# Reading a minibinder's interface with KdsC

The target is 3-deoxy-D-manno-octulosonate 8-phosphate phosphatase KdsC from Pseudoalteromonas. The site is a beta strand with its neighboring helices and loops, which an 84-residue minibinder meets mainly through its first helix and first two strands.

Target sequence: MNIENAKKIRMVILDVDGVMTNGLVGYQAEQRVKFFHSQDDHLIRMTIREGLPVGIISGRADPANTEHADELGMAPCYFGEIVKLNAFTRLLETYQLSAEQCLYMGDDLMDIPVMRLVGVAVCPADATPEAKEAAHWITNANGGHGAVREVLVALLKAQGLWQQATQRYLI

Starting binder: MTQEEFLREADEVLRALNRLARRLEHIPGRRYLFQVSLSAPAPSGGEYFMVGVVRVVPAAVRRIEAEARRLRPRFRVRVYLIIR

All structures and binding outcomes here are computer predictions, not measurements. Each step mutates the binder and compares the variant with the baseline, the best design up to that point.

## 1. N18D

Binder Asn18, in the first helix, rests against target Tyr95. Is the N18D variant predicted to bind less or more avidly than the baseline?

Far less avidly, in the model. The variant has no reliable pose, so its contacts are unknown. Aspartate is nearly the same shape as asparagine, which suggests that the trouble lies in the added negative charge or the missing amide. The starting design remains the baseline.

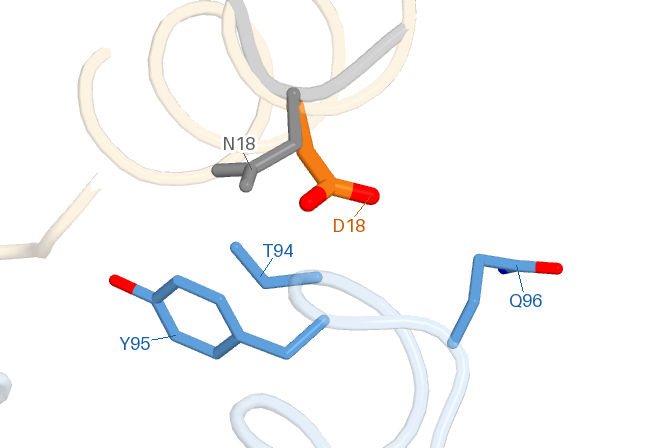
N18D laid onto the earlier pose, with the old side chain gray, the new one orange, and target Thr94, Tyr95 and Gln96 blue. Throughout, dashed lines are the polar contacts of just the one model drawn; a bond that most other predictions lack is treated as absent in the text.

## 2. L33G

On the binder's first strand, Leu33 lies against target Ile48, Gly51 and Pro53. Should L33G be considered a predicted gain-of-binding variant?

No, it loses much of its computed binding and is set aside. No dependable complex emerges. Glycine has no side chain to cover this largely nonpolar patch, and its flexibility may also loosen the strand.

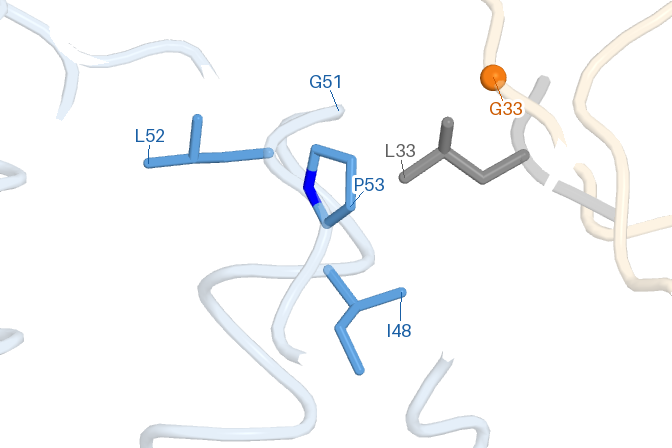
L33G laid onto the earlier pose, beside target Ile48, Gly51, Leu52 and Pro53.

## 3. Q35I and Y80N

Binder Gln35, in the first strand, sits against target Gly73 and hydrogen-bonds to the backbone of Met74. Binder Tyr80, in the third strand, only grazes target Asp70. True or false: Q35I with Y80N would cost the binder some predicted binding.

True, the predicted loss is large, and neither mutation is kept. The binder cannot be placed with confidence. Isoleucine cannot supply glutamine's hydrogen bond, a plausible cause, although Y80N may contribute.

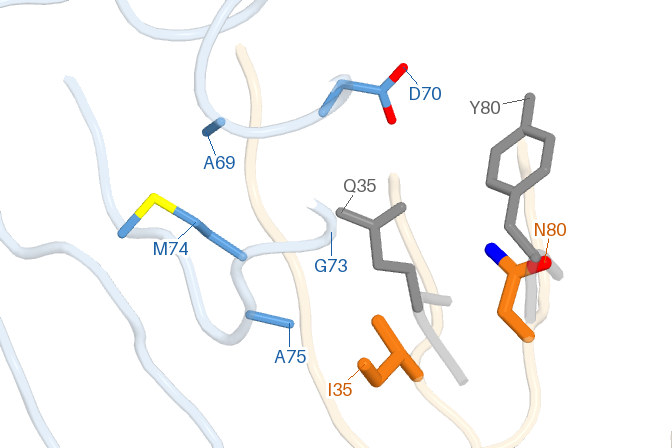
Q35I and Y80N, with target Ala69, Asp70, Gly73, Met74 and Ala75.

## 4. R15Q and I82V

Arg15, on the binder's first helix, contacts target Thr94, while the binder's loop residue Ile82 meets target Ile48 and Gly73. How would R15Q with I82V change the modelled interaction?

It would hardly change it, so the baseline stands. Gln15 still reaches target Thr94, and the shorter Val82 keeps target Gly73 but gives up Ile48. Neither that contact nor the charge at binder position 15 appears essential here.

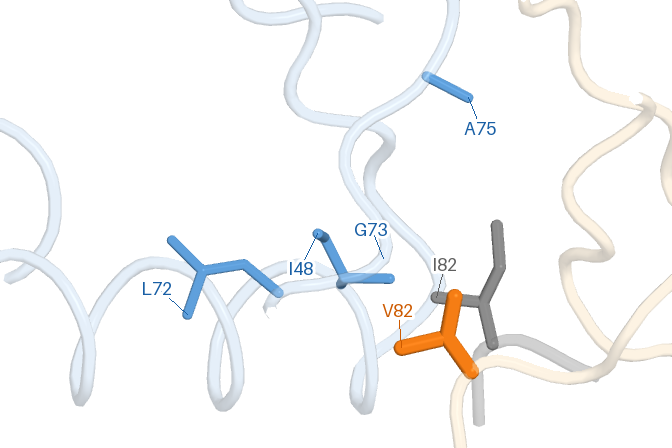
I82V, with target Ile48, Leu72, Gly73 and Ala75.

## 5. R22T and Q35W

Binder Arg22, in the first helix, brushes target Gln96, and binder Gln35 holds the target loop at Gly73 and Met74. Should we expect R22T with Q35W to boost binding?

No, expect a steep decline, and the pair is dropped. The model finds no convincing arrangement. Tryptophan may be too bulky for the place where glutamine reaches the target backbone, but its effect cannot be separated from that of R22T.

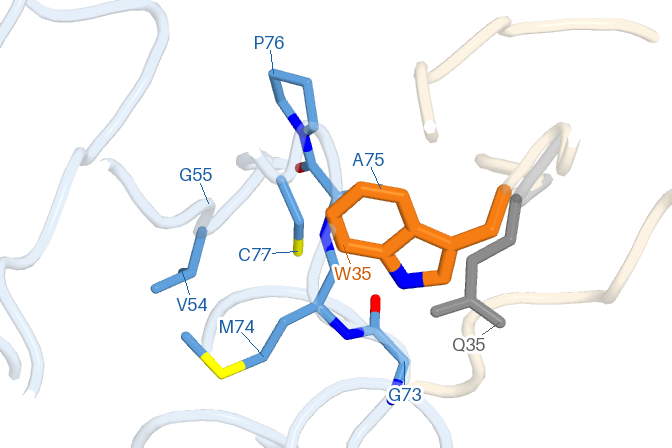
Q35W laid onto the earlier pose, near target Gly73, Met74, Ala75 and Pro76.

## 6. D11E and Q35M

Asp11, in the binder's first helix, forms a salt bridge with target Arg90. Binder Gln35 hydrogen-bonds to the backbone of target Met74. Does D11E with Q35M strengthen or weaken the predicted complex?

It weakens it greatly, leaving no trustworthy pose, and the baseline is unchanged. Both mutations look mild, yet methionine lacks the polar amide, and glutamate carries its charge one carbon farther out. Either could upset a closely fitted polar contact.

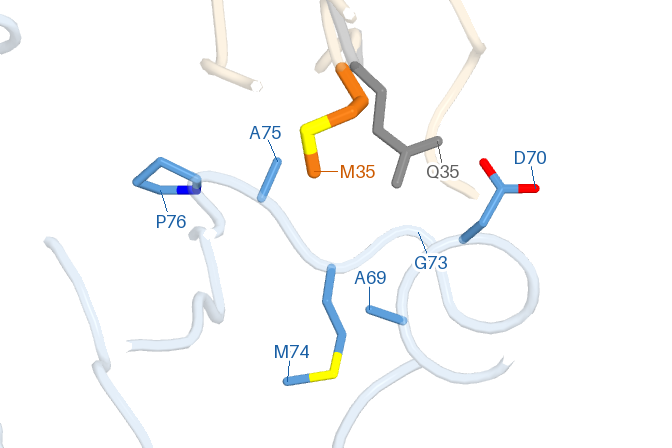
Q35M laid onto the earlier pose, near target Ala69, Gly73 and Met74.

## 7. L7N and F49V

Binder Leu7, in the first helix, has only glancing contact with target Glu81 and Arg90. Phe49, in the binder's second strand, has no consistent partner on the target. Is the variant with L7N and F49V predicted to bind less or more avidly?

Far more avidly, by the prediction, and it becomes the baseline. Asn7 lies against target Glu81 and hydrogen-bonds to it and to the backbone of Phe79. Val49 settles against target Thr66 and Phe79, and binder Gln3 now meets target Gly80. An amide probably suits these charged surroundings better than leucine, while compact, strand-favoring valine may fit where phenylalanine does not. Neither is tried alone, so the credit belongs to the pair.

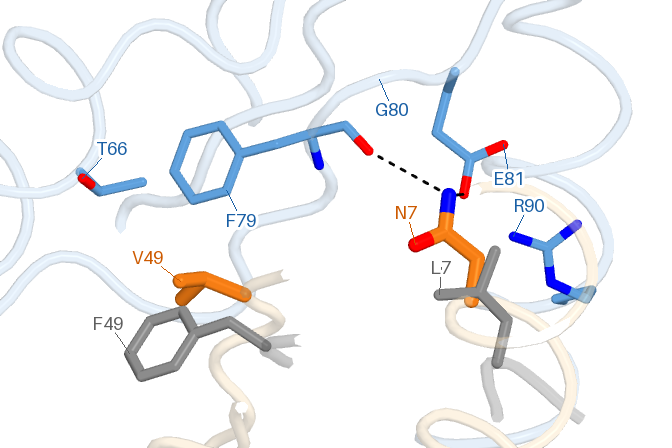
L7N and F49V, with target Thr66, Phe79, Gly80, Glu81 and Arg90.

## 8. R15K

In this baseline, binder Arg15 lies along target Glu93 and Thr94, forming a salt bridge with the glutamate. Should R15K count as a gain-of-binding variant in the model?

No, predicted binding is about the same, and arginine stays. Lys15 reproduces both the packing and the salt bridge, so either long, positive side chain seems to serve.

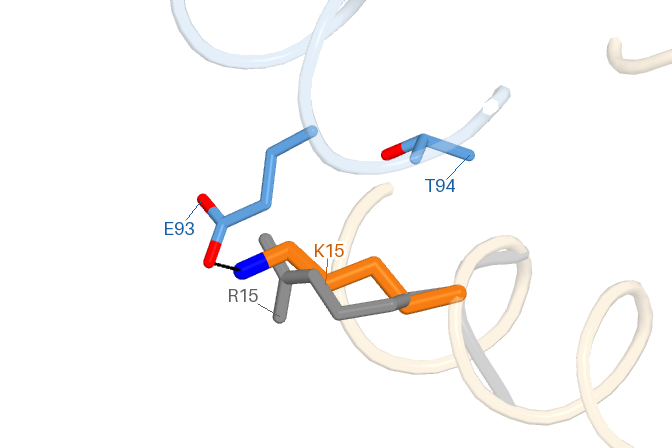
R15K, with target Glu93 and Thr94.

## 9. R55T

Arg55, in the binder's second strand, hydrogen-bonds to the backbone of target Gly51. True or false: R55T would cost some computed binding.

False; predicted binding is retained, though the mutation is not adopted. Binder Thr55 makes no lasting contact with the target. The original bond probably adds little, perhaps because holding a flexible arginine in place offsets its benefit.

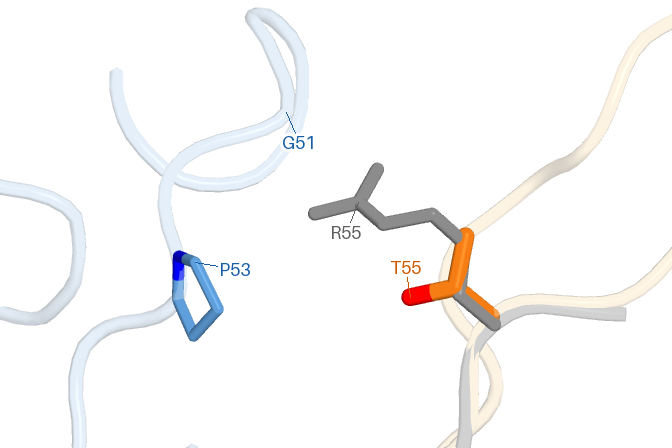
R55T, with target Gly51 and Pro53.

## 10. Q35F

Binder Gln35 still rests on target Gly73 and bonds to the Met74 backbone. How would Q35F alone change the predicted interaction?

It would weaken it sharply, so glutamine stays. Phe35 only skims target Met74 and Ala75, and a new salt bridge from binder Arg78 to target Asp70 does not compensate. This step isolates position 35 and suggests that a nonpolar ring cannot replace an amide fitted against the target backbone.

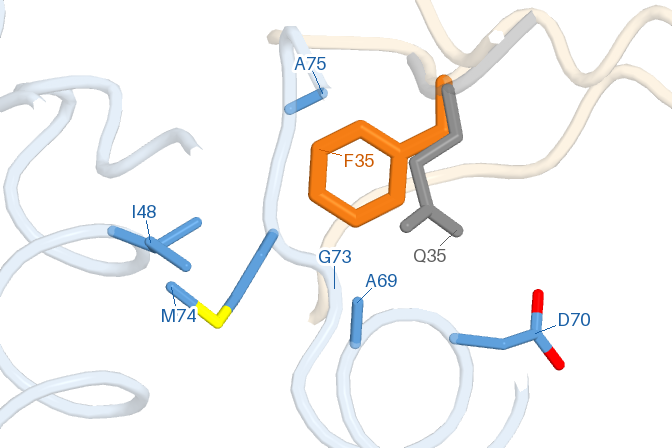
Q35F, with target Asp70, Gly73, Met74 and Ala75.

## 11. G52E and Y80T

Gly52, in the binder's second strand, lightly touches target Ala75, Pro76 and Tyr95, and binder Tyr80 grazes target Asp70. Should we expect G52E with Y80T to boost binding?

No, expect a large decline; both are discarded. There is no reliable pose to inspect. Binder position 52 lies between Val51, which pairs backbone to backbone with target Cys77, and Val53, which meets target Tyr95. A charged side chain might crowd this close approach, though Y80T could also be responsible.

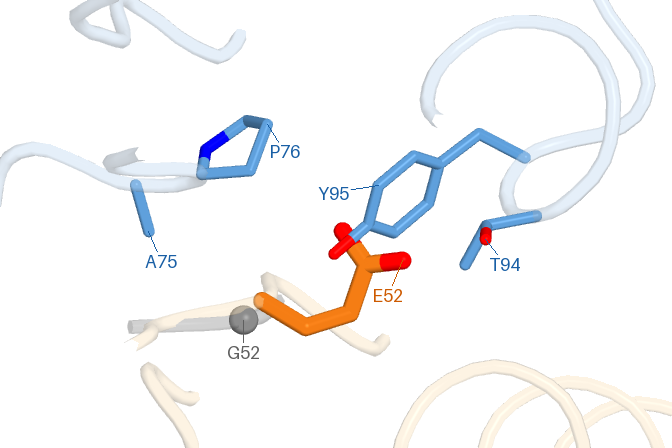
G52E laid onto the earlier pose, near target Ala75, Pro76, Thr94 and Tyr95.

## 12. D11Y

Binder Asp11 now hydrogen-bonds to target Tyr78 and Thr94, besides its salt bridge with Arg90. Does D11Y strengthen or weaken the modelled complex?

It does neither to any clear degree, and aspartate is retained. Tyr11 lies against target Tyr78, Glu81 and Arg90 and hydrogen-bonds to Glu81. The ring's broad contact and its new bond apparently make up for the lost polar interactions.

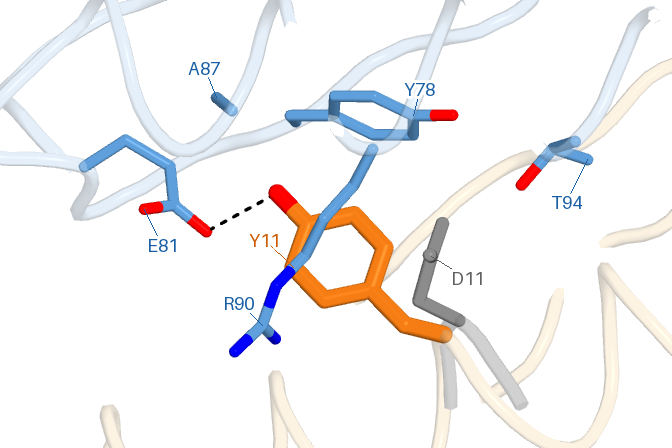
D11Y, with target Tyr78, Glu81, Arg90 and Thr94.

## 13. Q3H

Near the start of the first helix, binder Gln3 leans on target Gly80. Would the Q3H variant be expected to bind less or more avidly than the baseline?

About equally avidly, according to the model, so it is not carried forward. His3 hydrogen-bonds to the backbone of target Phe79, seemingly trading one peripheral contact for another of similar worth.

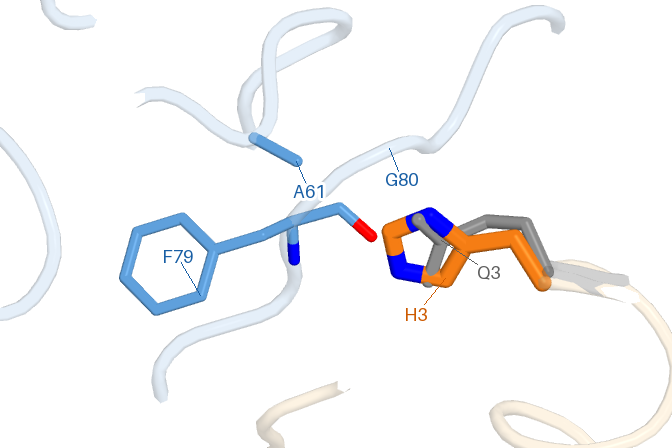
Q3H, with target Ala61, Phe79 and Gly80.

## 14. V49L and R84W

Binder Val49 nestles against target Thr66 and Phe79, and the binder's terminal Arg84 makes a backbone hydrogen bond to target Arg49. Should V49L with R84W be considered a predicted gain-of-binding variant?

No, computed binding falls heavily, no credible pose remains, and the baseline holds. Leucine may overfill the space that valine occupies, or tryptophan may be a poor substitute for the charged terminal residue. The paired change leaves both explanations open.

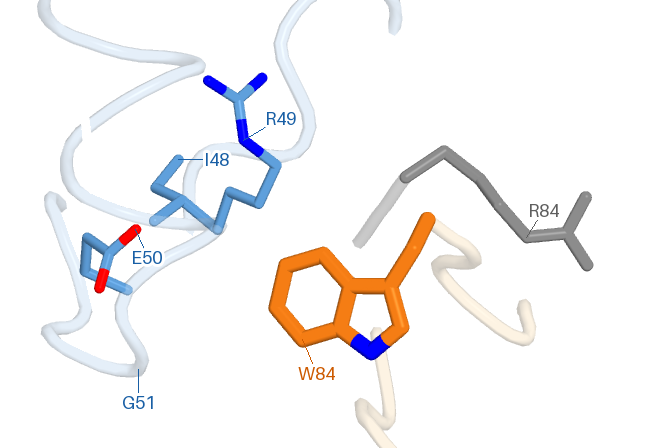
R84W laid onto the earlier pose, near target Ile48, Arg49, Glu50 and Gly51.

## 15. N7F and L14E

Binder Asn7 hydrogen-bonds to target Glu81 and the Phe79 backbone. Leu14, on the same binder helix, just reaches target Thr94 and Tyr95. True or false: N7F with L14E would cost some predicted binding.

True, much is lost in the prediction, and neither mutation is kept. The binder's placement becomes uncertain. Phenylalanine puts a large nonpolar group in polar surroundings, while glutamate puts a charge where leucine may help support the helix. Either might explain the result.

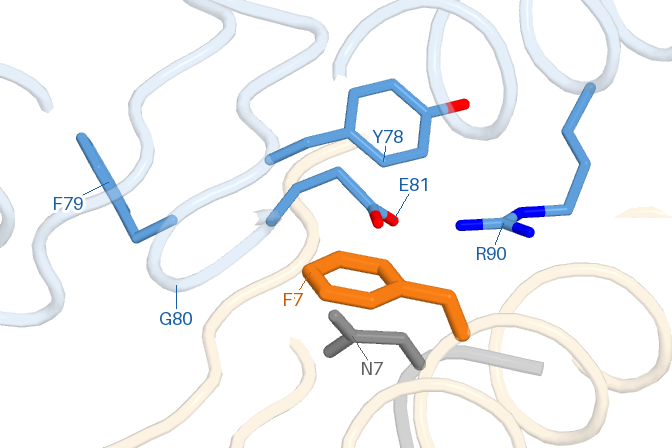
N7F, with target Tyr78, Phe79, Gly80, Glu81 and Arg90.

## 16. Q35Y and V49L

Binder Gln35 engages target Gly73 and Met74, and binder Val49 contacts target Thr66 and Phe79. Should we expect a boost in binding from Q35Y with V49L?

No, expect a severe decline, so the baseline stays. The model settles on no dependable complex. Both side chains grow and may hold the binder's sheet away from the target. Like step 14, this casts suspicion on V49L without isolating it.

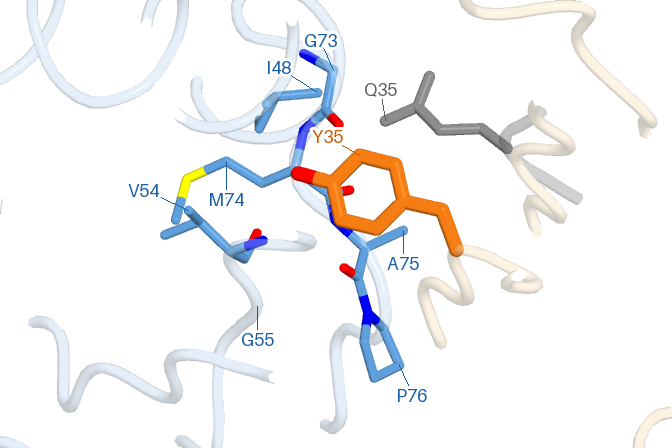
Q35Y laid onto the earlier pose, near target Ile48, Gly73, Met74 and Ala75.

## 17. Y80R

Tyr80, on the binder's third strand, has only marginal contact with target Asp70. Does Y80R strengthen or weaken the predicted complex?

It strengthens it, and the variant becomes the baseline. Binder Arg80 itself has no persistent target contact. Elsewhere, binder Asn7 gains contact with target Arg90, binder Leu33 with target Ile48, and binder Arg30 hydrogen-bonds to the backbone of target Arg49. Meanwhile, Asn7 loses its hydrogen bonds to target Phe79 and Glu81, and binder Gln3 leaves target Gly80.

These contacts do not readily explain the gain. Longer-range attraction to acidic target residues such as Asp70 is one possibility, and a small shift in the binder's seating is another.

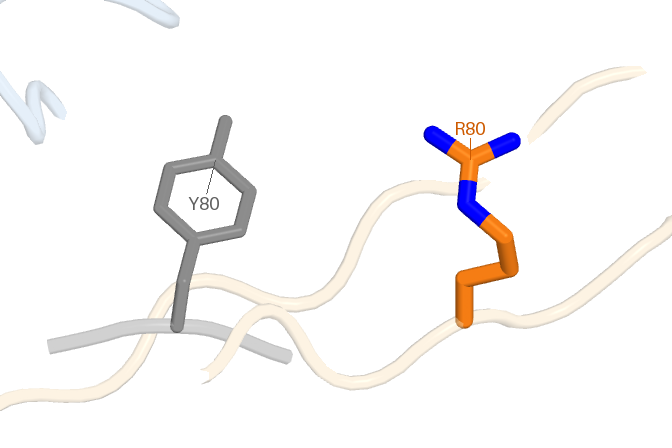
Y80R, with the earlier binder laid onto the variant's pose and no target residue near enough to draw.

## 18. Q35Y

Binder Gln35 now hydrogen-bonds to the backbones of target Ala69 and Met74 while resting on Gly73. How would Q35Y alone change the modelled interaction?

It would weaken it greatly, and glutamine is kept. Tyr35 lies against target Gly73 and Ala75 and hydrogen-bonds to the Gly73 backbone, but the original bonds are gone, and binder Leu33 loses contact with target Leu52. Offering a hydrogen bond is apparently not enough; glutamine's slim shape and the placement of its amide seem to matter too.

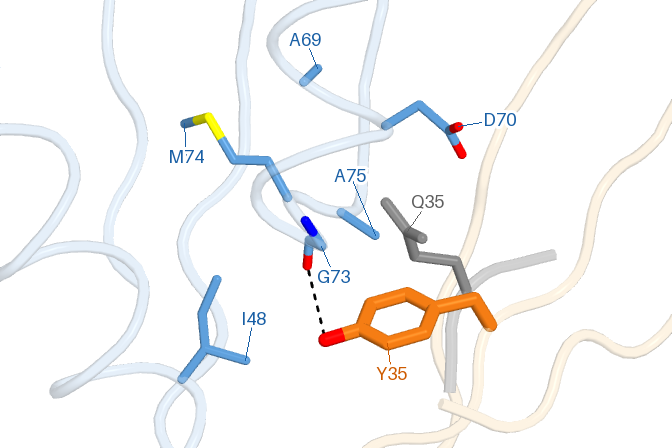
Q35Y, with target Ala69, Gly73, Met74 and Ala75.

## What the target asks of a binder

The best design carries L7N, F49V and Y80R. Its predicted binding is far better than that of the starting design, and its interface is modelled with confidence.

Best binder: MTQEEFNREADEVLRALNRLARRLEHIPGRRYLFQVSLSAPAPSGGEYVMVGVVRVVPAAVRRIEAEARRLRPRFRVRVRLIIR

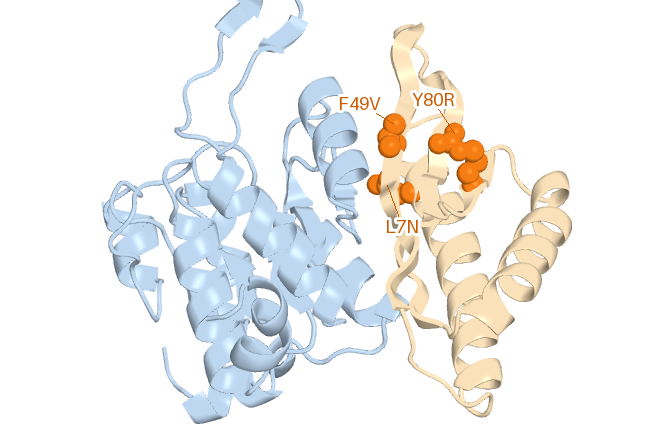
The whole final complex, with the target pale blue, the binder pale orange, and side chains that differ from the start as orange spheres.

The predictions favor a binder whose second strand pairs with the target's strand. Binder Val51 bonds backbone to backbone with target Cys77, while binder Val49, Met50 and Val53 cover target Phe79, Tyr78 and Tyr95, respectively.

Around this core, single mutations point to a hydrophobic leucine at binder position 33, a neutral asparagine at 18, and glutamine at 35 to bond with the target backbone. Every variant that replaces that glutamine fares far worse. The model also favors a small polar residue at binder position 7 together with valine at 49, and arginine over tyrosine at 80. Binder positions 3, 11, 15, 55 and 82 each tolerate at least one substitution.

The predictions argue against rings at binder position 35, glycine at 33 and aspartate at 18. Less certainly, because the evidence comes from paired mutations, they discourage glutamate at 14 or 52 and bulkier side chains at 7 or 49.